# Nanobody variants against a DUF3052 family protein

Target, a DUF3052 family protein from Actinomycetes: MAKTVAEKLLVREGTRVLVLGAPQGWSLGAGEPPVAGEADAVLLFAPDAAALERELDGALAAVPHDGLAWVAYRKGGAKAGTDLNRDILQARLADHGVTGVTLVALDETWSAMRVRPTDRVGRR

Starting nanobody, numbered sequentially along its chain: QLQLVESGGGLVQAGGSMRLSCAASRNIGVYSTGWHRQAPGKQRELVAKINRGETYYADSVKGRFTISRDNTKNTVYLQMNSLKVEDTAVYYCAAFDFDDEKFYWGQGTQVTVSS

This is the structural model for those sequences.
């Protein structure tokens, strides 16, 4: 059976997920919202580079250091109304001290990239 | 709107200590508060963070800096010991507010470490 979006994002029962900037009607279908300012995971929807620059540091702050963090961007580049793609996203992430390490498809419109602090990438 | 006000910066000799304070304008259930710094010509970097009682320190300050939180005063502190010239920077308090889902920065406070 194909993995659900939640399974692709490593979200399980009881995972408290902060979803930022989701398009109207989008739902993760699993996990639960943050409780008392506690989130285990964050999923940031970045429709363009400007939104990414505005929101990324806050999204990263919302979870523990090297916690579960995903940045979603639209597939298709300019045709999809975005100035983001995989390579541009990676370059922008580096300016914020993080590196993309995993890419999954959320649906036909959105991909999500898992991000980790750059100094944690390649360590044991 | 959440306001964050840093204080405690200034000039200090290498080897000295300094404590920065960051007062929040209201009681916030903010779990991830932290300190960043920006030295001249460098990118802003995360120095220390406290989230759900868990702390993080950048390798360059580990063992010398301590972040702590006093929820009764809505204040986060950065105790900086054994200061080095390389610690010279503008230090910013930052916090994510889960109620409005926004990230806030303080105005910054200059720390200058002289040799």
């Amino acid at each position: 059976m194909a993995k659900t979006v939640a399974e692709k994002l490593l979200v399980r029962e009881g995972t408290r997920v902060l979803v930022l900037g989701a398009p109207q009607g989008w739902s993760l279908g699993a996990g639960e919202p943050p409780v008392a300012g506690e989130a285990d995971a964050v999923l940031l929807f970045a429709p363009d580079a400007a939104a990414l620059e505005r929101e990324l540091d806050g999204a990263l702050a919302a979870v523990p250091h090297d916690g579960l963090a995903w940045v979603a961007y639209r597939k298709g580049g300019a045709k999809a109304g975005t100035d983001l793609n995989r390579d541009i996203l990676q370059a922008r992430l580096a300016d914020h001290g993080v590196t993309g390490v995993t890419l999954v498809a959320l649906d036909e419109t959105w991909s999500a990239m898992r991000v980790r602090p750059t100094d944690r990438v390649g360590r044991r | 709107q959440l306001q964050l006000v840093e204080s405690g910066g200034g000039l200090v000799q290498a080897g000295g200590s300094m404590r920065l304070s960051c007062a929040a304008s209201r009681n916030i259930g903010v779990y991830s508060t932290g300190w960043h710094r920006q030295a001249p010509g460098k990118q802003r970097e995360l120095v220390a963070k406290i989230n759900r009682g868990e702390t993080y320190y950048a390798d360059s300050v580990k063992g010398r800096f301590t972040i702590s939180r006093d929820n009764t005063k809505n204040t986060v502190y950065l105790q900086m010991n054994s200061l080095k010239v390389e610690d010279t920077a503008v230090y910013y308090c930052a916090a994510f507010d889960f109620d409005d889902e926004k990230f806030y920065w303080g105005q910054g406070t200059q720390v200058t470490v002289s040799s």

Nothing was measured in the lab; all structures and outcomes are computational predictions.

## CDR2 and the target's P64–H65 loop

The first variant, Y56D, replaced a CDR2 tyrosine that rested against target H65. The calculation strongly disfavored it relative to the starting design. No reliable pose emerged, suggesting that a short, charged aspartate cannot stand in for an aromatic ring beside this histidine.

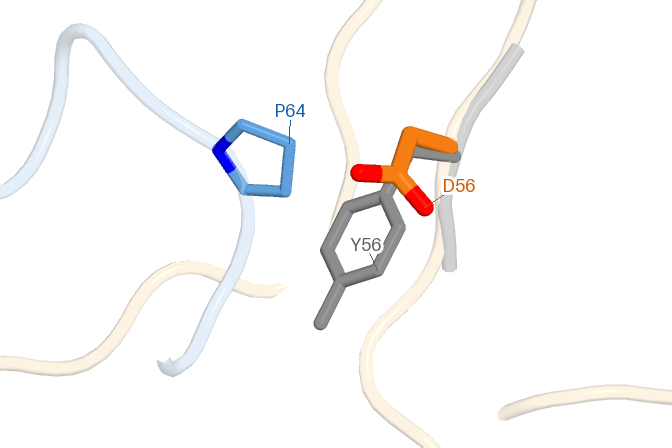
Y56D near target P64, with the old binder overlaid on the new pose (old side chain gray, new orange, target residues blue). Only one of the repeated predictions is pictured each time, with dashes for its possible hydrogen bonds; some don't hold up in repeat predictions, and the text doesn't count them.

N51V/F98H changed a CDR2 asparagine touching target P64 and a CDR3 phenylalanine lying across target P34, G37, A39 and A62. It ranked far below the start. V51 added target V63, while H98 hydrogen-bonded to the G37 backbone but lost P34 and A39. A polar ring may suit this patch poorly, though neither change was tested alone.

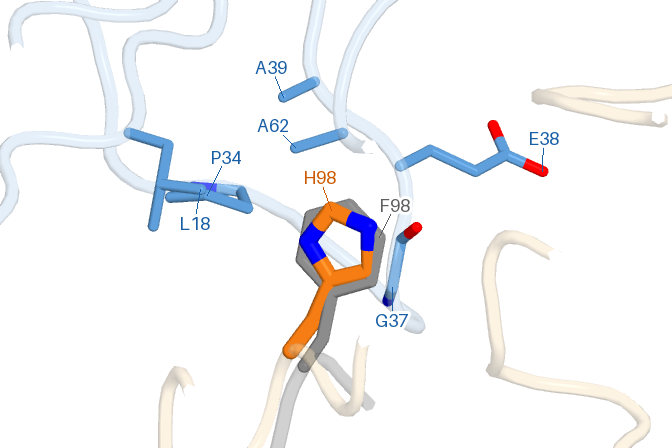
F98H among target L18, P34, G37, E38, A39 and A62.

## CDR3 and the target's nonpolar patch

F98L/F103L replaced the same phenylalanine and another that lay along the target helix at D57, G58 and A61. The pair was predicted to be deleterious, so the starting design stood. L98 reached target L18 but gave up A39 and A62, and L103 lost A61. Leucines probably cover this surface less fully than flat rings.

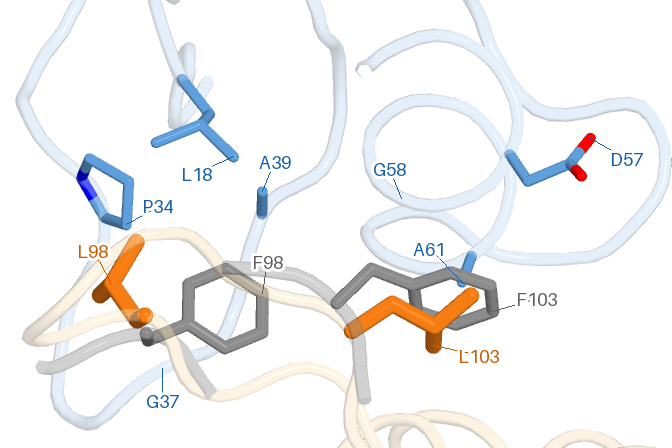
F98L/F103L with target L18, P34, G37, A39, D57, G58 and A61.

## Around target E38–D40 and A61–P64

N51A shortened the binder asparagine beside target P64. It ranked higher and became the best design so far. A51 touched both V63 and P64, binder K49 also reached P64, and binder S32 gained a hydrogen bond to the target's A62 backbone. Binder R52 lost its salt bridge to target E38 but settled against D40. A small nonpolar residue may let the two loops fit more closely.

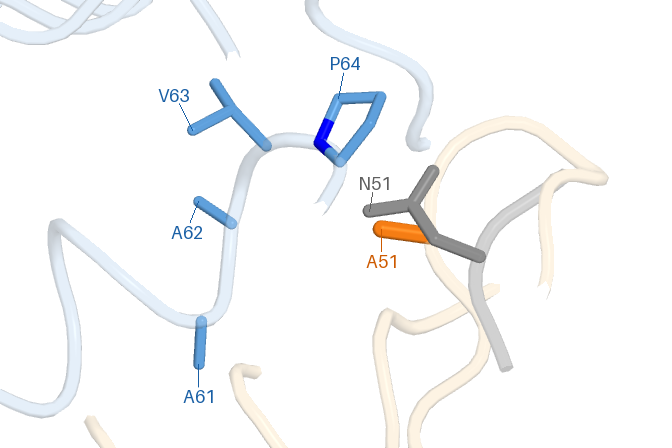
N51A beside target A61, A62, V63 and P64.

With N51A carried forward, R52I/Y56T changed two more CDR2 residues. R52 touched target E38, D40 and P64, pairing with D40 while sitting near the like charge of R16; Y56 touched H65. This variant was strongly disfavored and could not be placed with confidence. Losing the tyrosine ring may have contributed, as with Y56D, but the effects could not be separated.

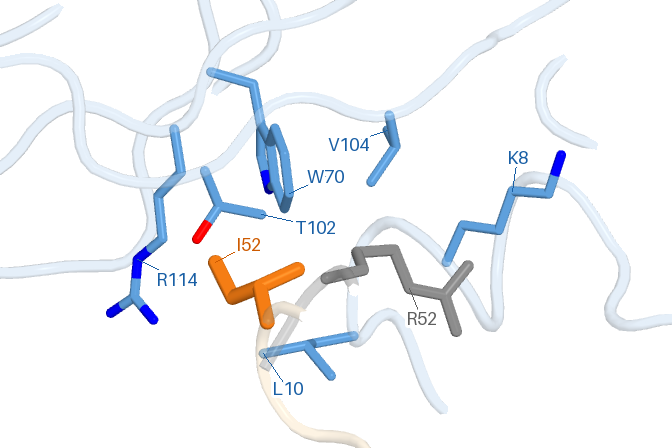
R52I, with the old binder overlaid on the new pose, and target K8, L10, W70, T102, V104 and R114.

A51H/F98Y enlarged the alanine against target V63 and P64 and added a hydroxyl to the ring covering target L18, P34, G37, A39 and A62. It ranked lower than the best design so far. H51 kept its neighbors, while Y98 hydrogen-bonded to the A62 backbone and lost L18 and P34. Binder S32 lost its own bond to A62. Either added bulk or added polarity could have disturbed the fit.

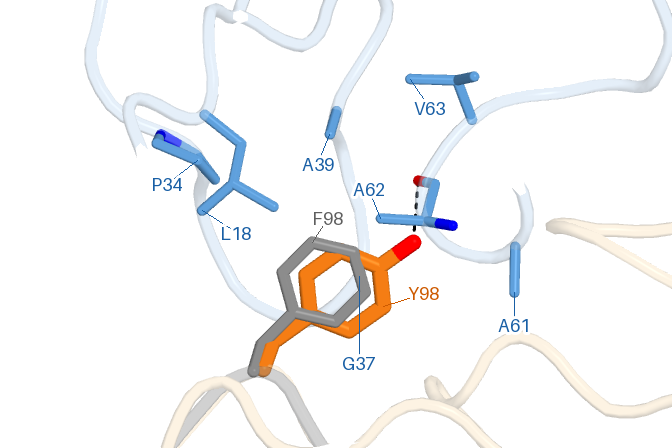
F98Y with target L18, P34, G37, A39, A61, A62 and V63.

In R52M/F96L, the arginine paired with target D40 changed along with a CDR3 phenylalanine contacting target L18, G58 and A62. The prediction was strongly deleterious, with no dependable pose. Reduced nonpolar coverage at position 96 is one possible cause, but the methionine may also have mattered.

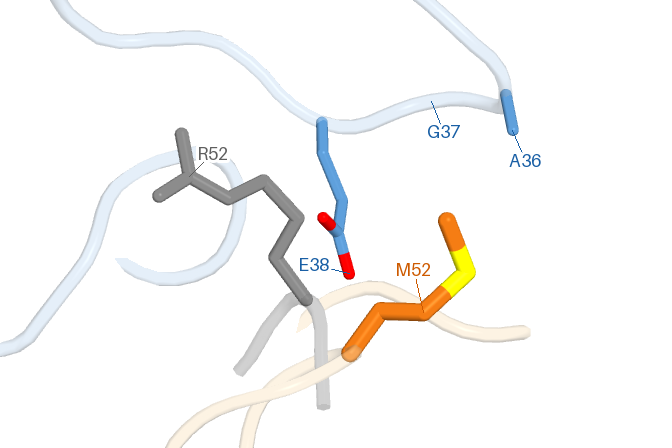
R52M near target A36, G37 and E38, with the old binder overlaid on the new pose.

R52G alone removed the side chain that reached target E38, D40 and P64. It ranked far lower. G52 made no consistent contact, and binder K49 and A51 both lost target P64. In this sequence context, the arginine seemed to help hold CDR2 against the target.

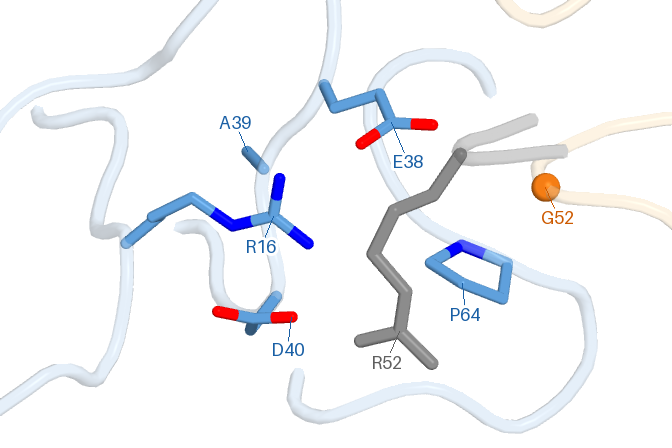
R52G with target R16, E38, A39, D40 and P64.

S32E/F98L replaced the CDR1 serine bonded to the target's A62 backbone and the phenylalanine spanning target L18, P34, G37, A39 and A62. The calculation heavily disfavored the pair and gave no trustworthy pose. Glutamate may be too long and too charged for the serine's place, though F98L had also appeared in an earlier disfavored variant.

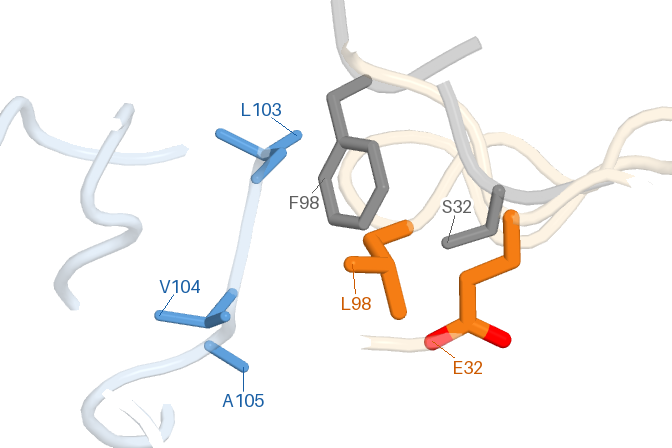
S32E/F98L with target L103, V104 and A105, the old binder overlaid on the new pose.

S32Y changed only that serine next to target A62. It was predicted to be strongly deleterious. The binder no longer docked convincingly, which suggests that there is too little room here for a large side chain, even an uncharged one.

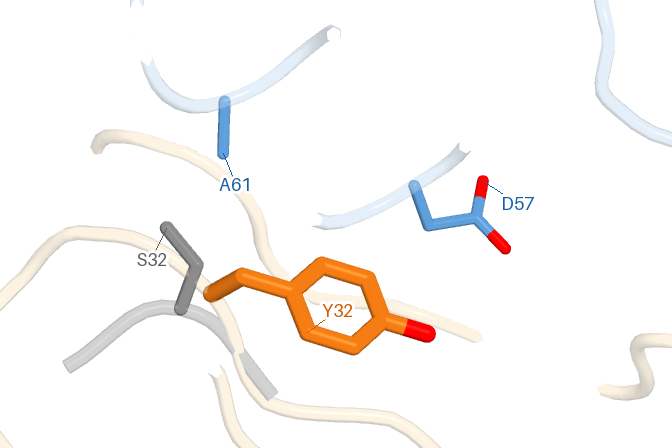
S32Y near target D57 and A61, with the old binder overlaid on the new pose.

R52Q/E54D neutralized the arginine paired with target D40 and shortened a CDR2 glutamate resting on target P64. This variant ranked far below the best design so far. Its pose was uncertain, so contacts could not explain the result; both new side chains are shorter and may have lacked the reach.

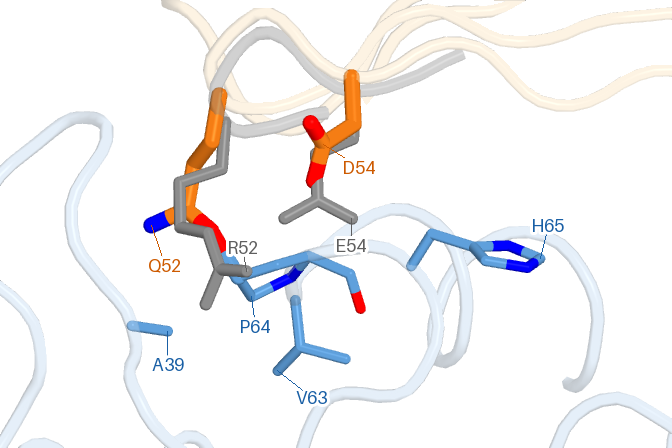
R52Q/E54D with target A39, V63, P64 and H65, the old binder overlaid on the new pose.

S32K/R52G put lysine in place of the serine at target A62 and removed the arginine facing target E38, D40 and P64. It was strongly disfavored, and no reliable complex formed in the model. R52G had already ranked far lower on this background, so crowding by the lysine was plausible but unproven.

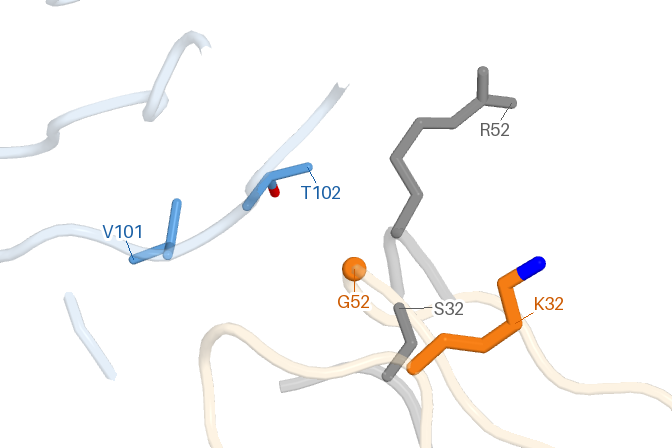
S32K/R52G near target V101 and T102, with the old binder overlaid on the new pose.

S32A removed just the hydroxyl from the serine that hydrogen-bonded to the target's A62 backbone. The change was predicted to be beneficial, making S32A/N51A the best design so far. A32 only grazed target A61 and A62, so new contacts did not explain the gain. Perhaps the hydrogen bond had not repaid the cost of burying a polar group.

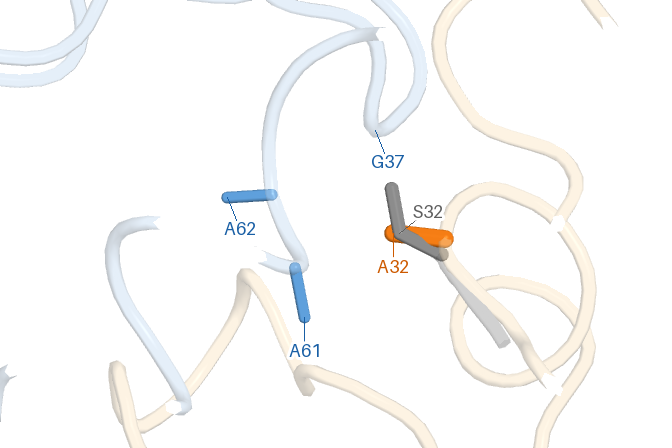
S32A beside target G37, A61 and A62.

On that background, R52L replaced an arginine that now touched target E38, A39 and P64 and formed salt bridges with E38 and D40, still close to R16. The variant ranked far lower and had no credible pose. A branched hydrophobic side chain may fit poorly among these charged residues.

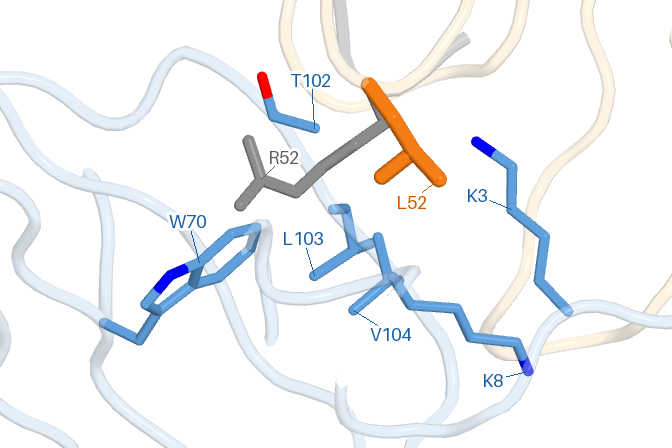
R52L, with the old binder overlaid on the new pose, and target K3, K8, W70, T102, L103 and V104.

## Around target G37 and the L18–L20 strand

Y31L/R52G combined removal of that arginine with a change to a CDR1 tyrosine that brushed target A36, G37 and E38. The calculation favored the pair, and both changes were kept. L31 lightly touched G37, G52 made only marginal contact with target R16, E38, A39, A62 and P64, and binder F98 gained E38.

The salt bridges were therefore dispensable in this model. Since the test of R52G alone, both Y31L and S32A had been added, so no single change could take the credit. A slimmer CDR1 may have let the loops settle without the arginine, while avoiding its repulsion from target R16.

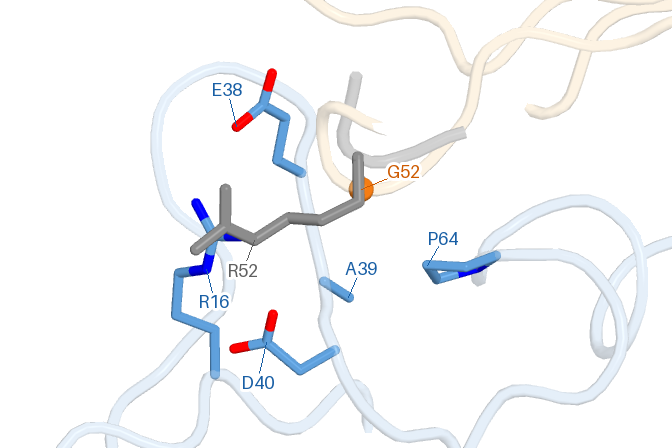
R52G in the Y31L/R52G variant, with target R16, E38, A39, D40 and P64.

L31S/F96W changed the leucine grazing target G37 and the phenylalanine contacting target L18, L20, G58 and A62. It was predicted to be strongly deleterious and was not kept. Both new residues retained the same neighbors, but the pose shifted and binder K49 lost target P64 and H65. The larger ring may have displaced the binder, although a role for the serine could not be excluded.

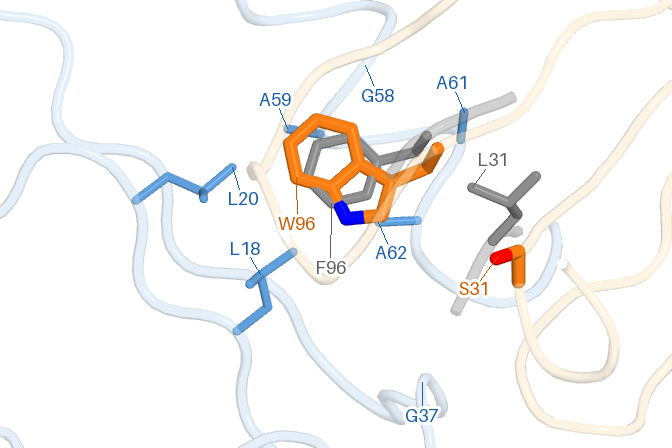
L31S/F96W with target L18, L20, G37, G58, A59, A61 and A62.

## The interface as a whole

The best design overall carried Y31L/S32A/N51A/R52G. It ranked far higher than the start, and its interface was predicted with confidence.

Final sequence: QLQLVESGGGLVQAGGSMRLSCAASRNIGVLATGWHRQAPGKQRELVAKIAGGETYYADSVKGRFTISRDNTKNTVYLQMNSLKVEDTAVYYCAAFDFDDEKFYWGQGTQVTVSS

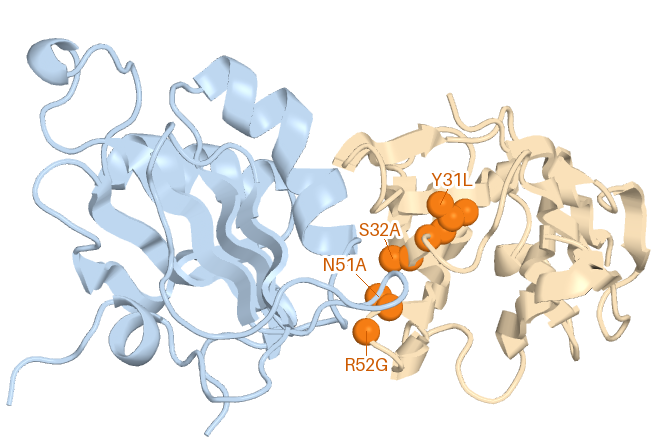
The final complex, with the target pale blue, the binder pale orange and side chains that differ from the start as orange spheres.

The predictions favored a binder that covers the target's nonpolar surface with CDR3 phenylalanines: F96 on L18, L20, G58 and A62; F98 on L18, P34, G37–A39 and A62; and F103 on D57, G58 and A61. Binder E101 added contact with target L20. Every variant that replaced one of these rings ranked lower, though each carried two changes.

In CDR2, the favored design kept Y56 against target H65 and E54 against P64. Binder K49, which was never varied, hydrogen-bonded to the target backbone at L60 and V63.

Next to target A61–P64, the calculation preferred small nonpolar residues, with alanine individually favored at binder positions 32 and 51. Position 52 depended on context: glycine was favored only alongside L31 and A32, and every other variant lacking the arginine ranked far lower. The predictions argued against large or charged residues at 32, aspartate at 56, leucine at 52, and giving up nonpolar coverage at 98 for a backbone hydrogen bond.